# Reading an antibody interface with a DUF370 protein

The target is a DUF370 domain-containing protein from Chloroflexota, or possibly one domain of it. The binder is an antibody Fv, made of heavy and light variable domains.

Target sequence: MDQLWLGYDGLTVRYADVAVILHYHPSLDARIIRAYGRVPTNVRTIVVTGEGVYLPSSWSIDHLRQRLRYWRGARA

Starting design: VH: EVQLVESGGGLVQPGGSLRLSCAASGFTSRFSARHWVRQAPGKGLEWVASILLYNGNTYYADSVKGRFTISADTSKNTAYLQMNSLRAEDTAVYYCARADPGKGPGAALAYWGQGTLVTVSS VL: DIQMTQSPSSLSASVGDRVTITCRASQSIDHGLAWYQQKPGKAPKLLIYSADSLASGVPSRFSGSRSGTDFTLTISSLQPEDFATYYCQQYFDFPFTFGEGTKVEIK

Modelled complex:
């Protein structure tokens, strides 16, 4: 399984496609809406893909960074 | 209005098979998922399987891996649970559930069907 | 896998009582915790999501809180319709897991 769970029903992203992980900020709302269709409740973190897609996550940035580090280490 | 209706439960011998259906109506999102949760008589809730409709990814509880297969037919707005090699411990009410993809609950299970009983008895 | 340890397994209470139920996660689950109410012969009903957010249509006497990996459901003033079994559930990571349940009974 190479998918990162983002905490909203049905929403995952391939670990390999993750380029940047950012704290949520309202200045990103237009980009989130373009990717997801709305800004969901309790969004804490934004995952940016290599293609420039801004996906919301309900998880803290530290938890997402930890999952990514674990996945990268397991592939080494 | 979101509604979920399970069907396909019944009495089956150990080693047998059943296929459960979960027909859904109401709002659907491309990021929707379907979940199966079961409850043995007098026992607690156990998550069984999930399918993410957008990408088809599936997840299973260890107790059912290799025996159960979750699938969906998006044209019918229906999810399925194929249960093979059934055991007595699979006896339970099986619920279909989903989150509210357009509103606040995230992935918490806001919508549940009324359940379908599977009895595995020798 | 993430284990959810729920306590107590049962409790007796009177109408008007303040009731607290706890769940402990075996590892960090962020805010990925839900609380459900279930009455006999019925499907579970979502009460709380994201640890502390009240689900639509749920009375304000229900609340949730988080301290690290410890989560609490509180009913501030128990009503006759609140006698039920309550479950916590983590949805932070697959496999999703439930607590063992807490049966709230009339005293």

Numbering runs sequentially along each chain. The target's site includes a loop carrying Tyr8, Asp9, Gly10 and Leu11, strand residues Trp5 and Arg44, loop residues Arg38, Trp59 and Ser60, and helical residues Tyr36, His63 and Arg67. Initially, the heavy chain covers the Asp9 loop and Tyr36, while the light chain gathers around Trp5, Trp59 and His63.

All structures and changes in binding described here are predictions rather than measurements. A script chooses the edits, and each mutant is built from and compared with the reference, meaning the best design so far.

## 1. Heavy p.Ala99Gly

Heavy p.Ala99Gly is predicted to be a roughly affinity-neutral change. In CDR-H3, alanine rests against target Asp9, whereas glycine, lacking the methyl group, hydrogen-bonds to it through the backbone. Light His31 also gains a hydrogen bond to target Arg44. The exchange seems to balance out, and the starting design remains the reference.

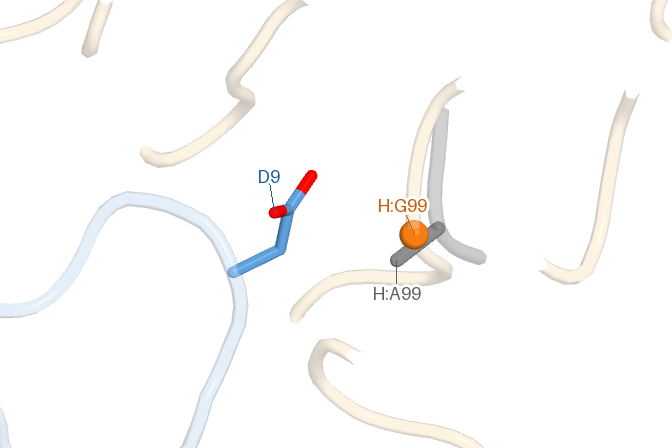
Heavy p.Ala99Gly beside target Asp9, with the old side chain gray, the new one orange and target residues blue. Here and below, any dashes link polar atoms that lie close in one sampled model; the discussion ignores those that don't recur across predictions.

## 2. Heavy p.Phe31Leu; light p.Ser53Asp and p.Phe92His

Carrying these three edits, the modelled complex appears far less stable than the reference, which stays. Heavy Phe31 in CDR-H1 lies against target Leu11 and Tyr36, and light Phe92 in CDR-L3 against target Trp59, His63 and Arg67. Light Ser53 in CDR-L2 only grazes target Asn42.

The mutant cannot be placed reliably, so its contacts are unknown. Losing two phenyl rings plausibly costs hydrophobic packing, but no edit can be blamed individually.

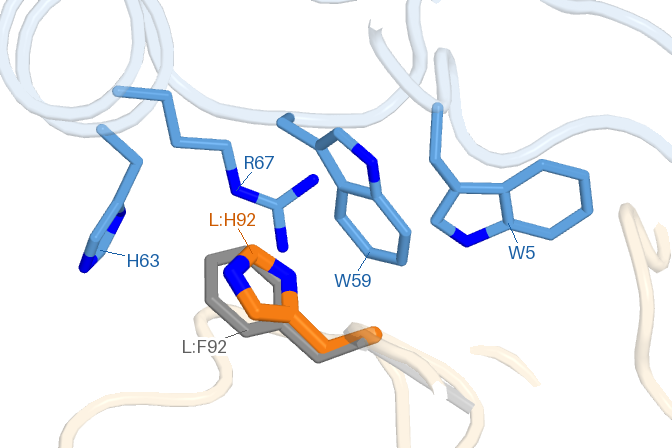
Light p.Phe92His, laid onto the earlier design's pose, with target Trp5, Trp59, His63 and Arg67.

## 3. Light p.Asp30Met

Built from the reference, the light p.Asp30Met mutant is predicted to be much the weaker binder and is dropped. Asp30, in CDR-L1, sits against target Trp59 and hydrogen-bonds to Ser60 and His63. No dependable pose emerges for the mutant, but methionine's largely nonpolar side chain probably cannot replace a carboxylate in this polar network.

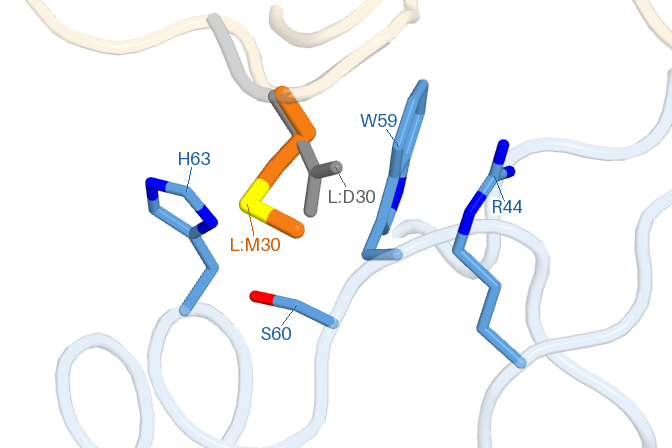
Light p.Asp30Met, laid onto the earlier design's pose, with target Arg44, Trp59, Ser60 and His63.

## 4. Heavy p.Ser32Arg and p.His35Tyr

Per the model, this pair of CDR-H1 edits probably lowers affinity, so the reference stands. Heavy Ser32 brushes target Asp9 and Gly10, while heavy His35 hydrogen-bonds to Asp9. Arginine near an aspartate sounds attractive, yet both replacements are larger and may crowd the target loop. That remains an inference, because the mutant's placement is uncertain.

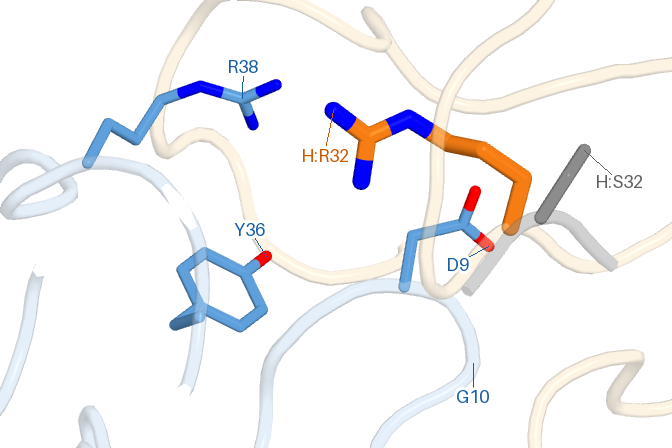
Heavy p.Ser32Arg with target Asp9, Gly10, Tyr36 and Arg38.

## 5. Heavy p.Pro101Asn; light p.Asp30Glu and p.Asp93Glu

With these three edits included, the binder is expected to outbind the reference. Light Glu30 keeps the hydrogen bonds to target Ser60 and, being one methylene longer, reaches a salt bridge with target Arg44. In CDR-H3, heavy Asn101 makes a backbone hydrogen bond to target Arg38, which proline only skims. Light residue 93, in CDR-L3, stays in marginal contact with target Trp5 and Arg67.

Nearby, light His31 shifts from target Arg44 to Ser58, and light Ser28 and Phe92 lose hydrogen bonds to target His63 and Arg67, respectively. The credit belongs to the set, and all three edits enter the new reference.

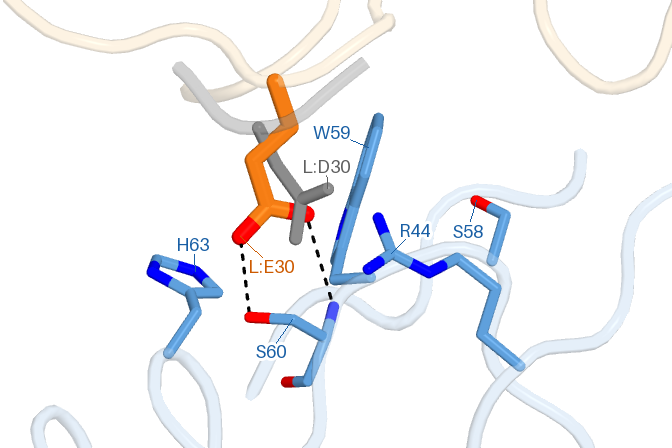
Light p.Asp30Glu with target Arg44, Ser58, Trp59, Ser60 and His63.

## 6. Heavy p.Ala99Gly; light p.Glu93Asp

This double mutant is predicted to bind the target far better. Heavy Gly99 again trades side-chain contact for a backbone hydrogen bond to target Asp9, and heavy Asn101 now bonds to the Asp9 backbone. Light residue 93, restored to aspartate, forms a salt bridge with target Arg67 that glutamate lacks.

Notice that Gly99 alone is neutral in mutant 1, and that Asp93 makes no such bridge in the starting design. Their value therefore seems to depend on the surrounding residues. Both edits are carried forward.

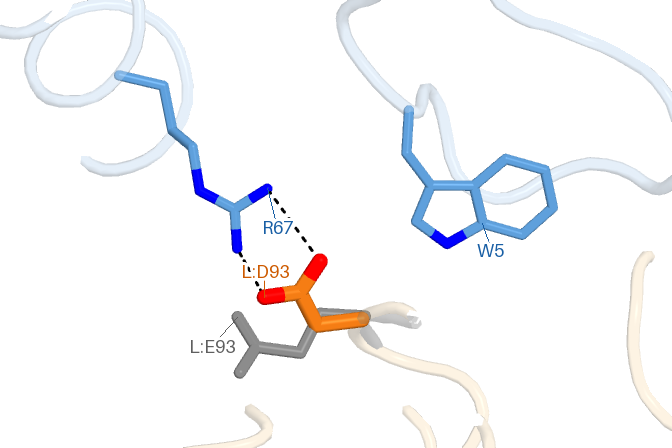
Light p.Glu93Asp with target Trp5 and Arg67.

## 7. Heavy p.Phe31Trp and p.Ala33Ile

Together, these edits are computed to be a strongly affinity-reducing change, and neither is kept. Heavy Phe31 fits against target Leu11 and Tyr36, and its CDR-H1 neighbour Ala33 against target Asp9. An indole and a branched side chain may demand more room than this surface offers, though there is no trustworthy mutant structure to confirm it.

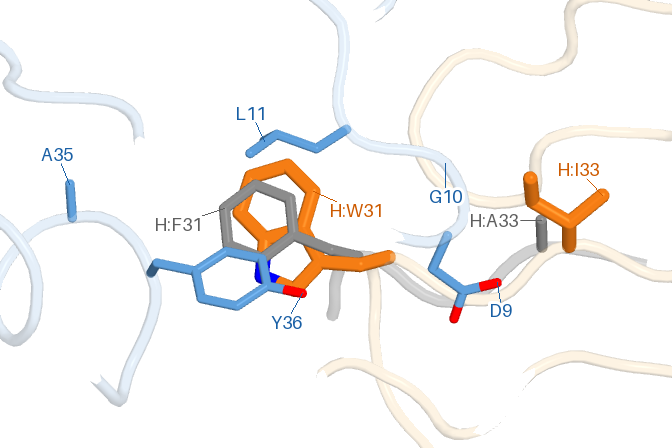
Heavy p.Phe31Trp and p.Ala33Ile with target Asp9, Gly10, Leu11, Ala35 and Tyr36.

## 8. Heavy p.Ser32Leu and p.Gly99Lys; light p.Phe92Asp

With these edits, the predicted complex looks far less stable than the reference, which is retained. Heavy Ser32 lies at the fringe of target Gly10, heavy Gly99 bonds to target Asp9, and light Phe92 covers target Trp59 and His63. The mutant's binding geometry is unresolved. Added bulk beside the Asp9 loop could be responsible, as could a charge replacing a ring on an aromatic surface.

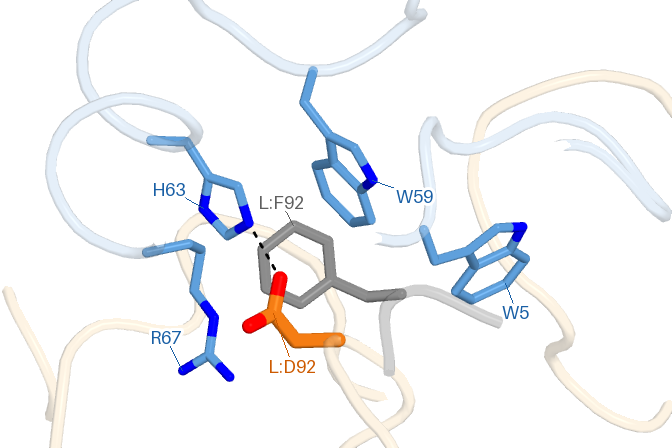
Light p.Phe92Asp with target Trp5, Trp59, His63 and Arg67.

## 9. Heavy p.Lys103Ser

The heavy p.Lys103Ser mutant is modelled as neither appreciably stronger nor weaker than the reference. Lysine and serine alike make only glancing contact with target Arg38, suggesting that this CDR-H3 side chain contributes little. A new backbone hydrogen bond between heavy Gly102 and target Thr41 brings no evident benefit, and Lys103 stays.

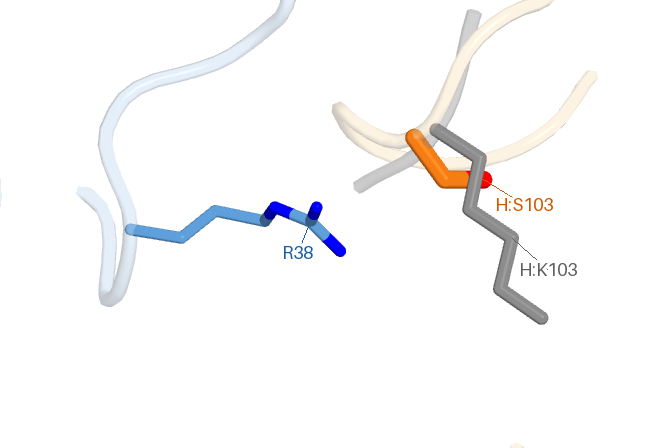
Heavy p.Lys103Ser with target Arg38.

## 10. Heavy p.Phe31Tyr; light p.Asp93Ala

According to the model, these two edits probably lower affinity. Heavy Tyr31 preserves phenylalanine's contacts with target Leu11 and Tyr36, but light Ala93 cannot keep the salt bridge to target Arg67. The missing charge pair is the more visible explanation, although a cost from the tyrosine hydroxyl cannot be excluded. The reference is unchanged.

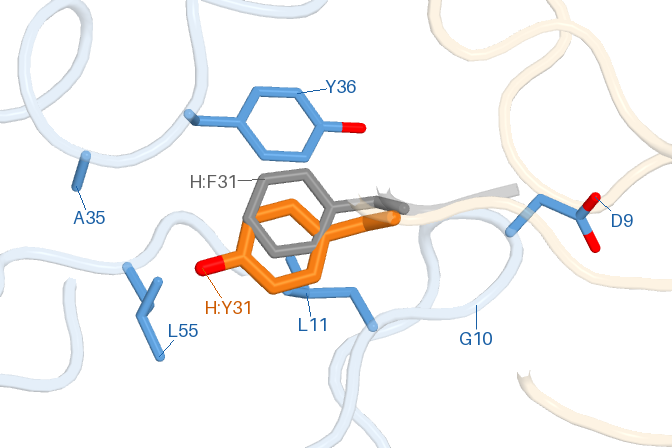
Heavy p.Phe31Tyr with target Asp9, Gly10, Leu11, Ala35, Tyr36 and Leu55.

## 11. Heavy p.Ser29Phe

With heavy p.Ser29Phe included, the binder is expected to outbind the reference. Ser29 in CDR-H1 has no lasting contact with the target, whereas phenylalanine settles against target Tyr36 and Arg38. Heavy Asn101 also picks up a backbone hydrogen bond to Arg38.

An aromatic ring suits both a tyrosine and the flat guanidinium group of an arginine, so the gain plausibly comes from extending the interface here. This mutant becomes the reference.

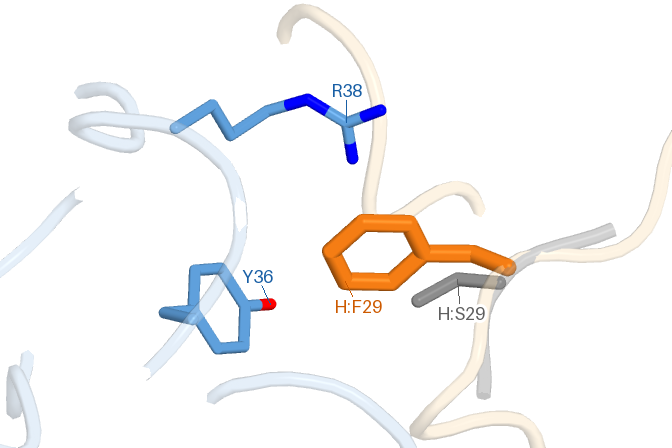
Heavy p.Ser29Phe with target Tyr36 and Arg38.

## 12. Heavy p.Leu52Val; light p.Gly32Leu and p.Phe92Val

This triple mutant is predicted to bind far worse and is set aside. In CDR-H2, the shorter heavy Val52 still meets target Gly10 but loses Thr12. Light Val92 keeps target Trp59 but loses His63 and the backbone hydrogen bond to Trp5. Heavy-chain hydrogen bonds to target Thr12, Ala35 and Arg38 also disappear. Light Leu32 in CDR-L1 engages target Trp59 more fully than glycine does, apparently without compensating.

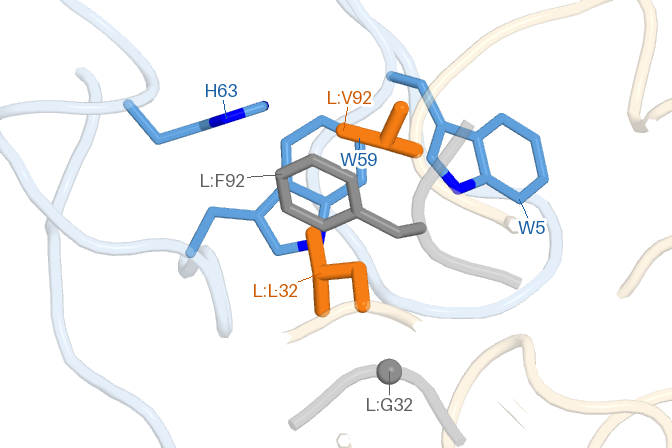
Light p.Phe92Val and p.Gly32Leu with target Trp5, Trp59 and His63.

## 13. Heavy p.Tyr59Phe, p.Asn101Arg and p.Gly106Asn

This combination is computed to be affinity-reducing, leaving the reference in place. Heavy Arg101 gives up asparagine's hydrogen bonds to target Asp9 and Arg38 and may repel Arg38, which also loses contact with heavy Phe29. Heavy residue 59 in CDR-H2 sheds only faint contacts. In CDR-H3, Asn106 gains closer contact with target Tyr8, and Ala107 a backbone hydrogen bond to target Gly7, but these seem insufficient to offset the losses.

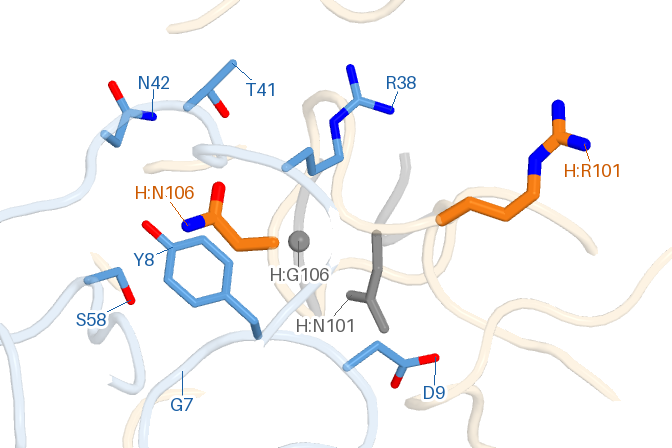
Heavy p.Gly106Asn and p.Asn101Arg with target residues including Gly7, Tyr8, Asp9 and Arg38.

## 14. Heavy p.Lys103Asp; light p.Tyr49Thr and p.Phe92Ser

Carrying these edits, the modelled complex appears much less stable than the reference, and none is adopted. Heavy residue 103 stays peripheral, and light framework residue 49 loses its slight contact with target Thr41 and Asn42. Light Ser92 hydrogen-bonds to target Arg67 but gives up the contacts with Trp5, Trp59 and His63. Light Glu30 also loses its salt bridge to target Arg44. These light-chain losses are the likeliest explanation.

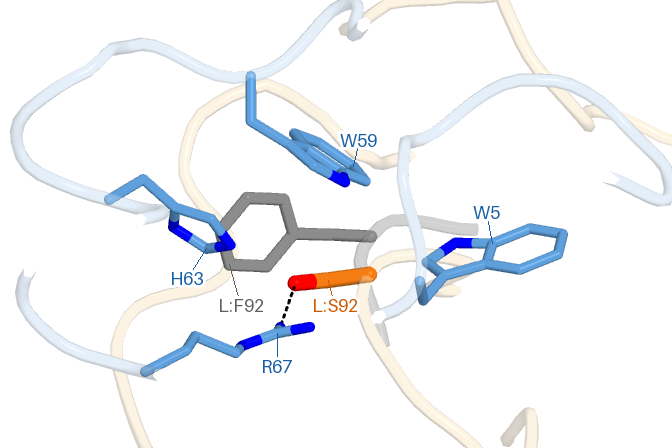
Light p.Phe92Ser with target Trp5, Trp59, His63 and Arg67.

## 15. Heavy p.Asn101Leu, p.Gly102Tyr and p.Lys103Leu

Built from the reference, this CDR-H3 mutant is predicted to be by far the weaker binder and is not kept. Heavy Leu101 lies against target Tyr8, Asp9 and Tyr36 but lacks asparagine's hydrogen bonds. Heavy Tyr102 bonds to the target Tyr36 backbone and leans on Arg38, which glycine only grazes, while heavy Phe29 loses Arg38. Heavy Leu103 remains marginal.

The contacts alone do not explain so large a drop. Lost polar pairing, or strain from replacing glycine, may contribute.

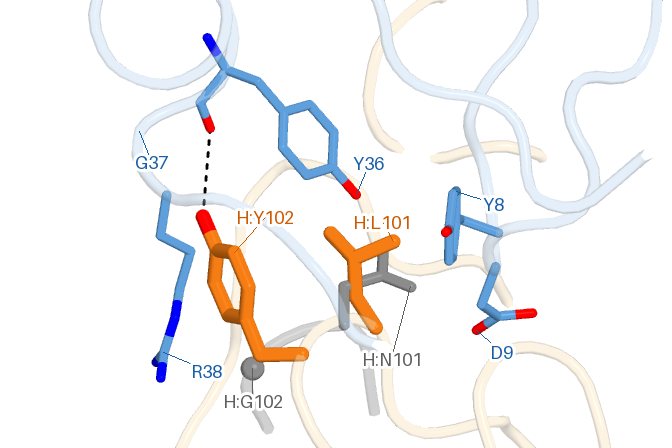
Heavy p.Asn101Leu and p.Gly102Tyr with target Tyr8, Asp9, Tyr36, Gly37 and Arg38.

## The final design

The best design is mutant 11, predicted to bind far better than the start. It carries heavy p.Ser29Phe, p.Ala99Gly and p.Pro101Asn, plus light p.Asp30Glu. Light residue 93 is back to its original aspartate.

Final sequence: VH: EVQLVESGGGLVQPGGSLRLSCAASGFTFRFSARHWVRQAPGKGLEWVASILLYNGNTYYADSVKGRFTISADTSKNTAYLQMNSLRAEDTAVYYCARGDNGKGPGAALAYWGQGTLVTVSS VL: DIQMTQSPSSLSASVGDRVTITCRASQSIEHGLAWYQQKPGKAPKLLIYSADSLASGVPSRFSGSRSGTDFTLTISSLQPEDFATYYCQQYFDFPFTFGEGTKVEIK

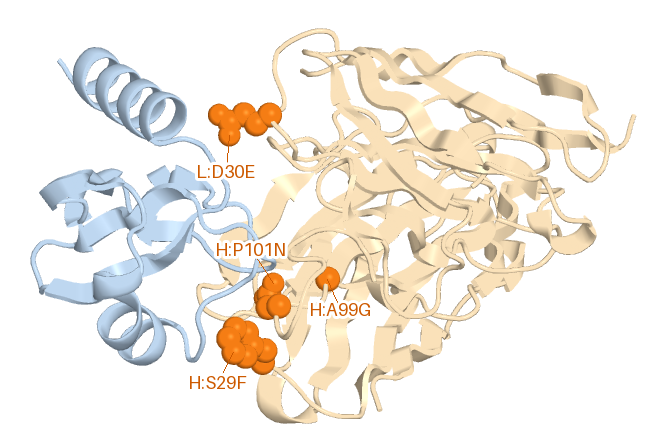
The whole final complex, with the target pale blue, the binder pale orange and side chains that differ from the start as orange spheres.

## What this target wants from a binder

Around target Asp9, the predictions favor small residues and hydrogen-bonding partners: heavy Ala33, His35, Gly99, Asn101 and Ala107. On either side they favor aromatic rings, with heavy Phe29 and Phe31 over target Leu11, Tyr36 and Arg38, and light Tyr91, Phe92, Phe94 and Phe96 over target Trp5, Trp59 and His63. They also favor acids of suitable reach, light Glu30 for target Arg44 and light Asp93 for target Arg67.

They argue against adding bulk beside the Asp9 loop, removing either acid, or replacing light Phe92 with a smaller or more polar residue. Single edits support phenylalanine at heavy 29 and an acid over methionine at light 30. The other preferences rest on combined edits or modelled contacts alone and are less certain.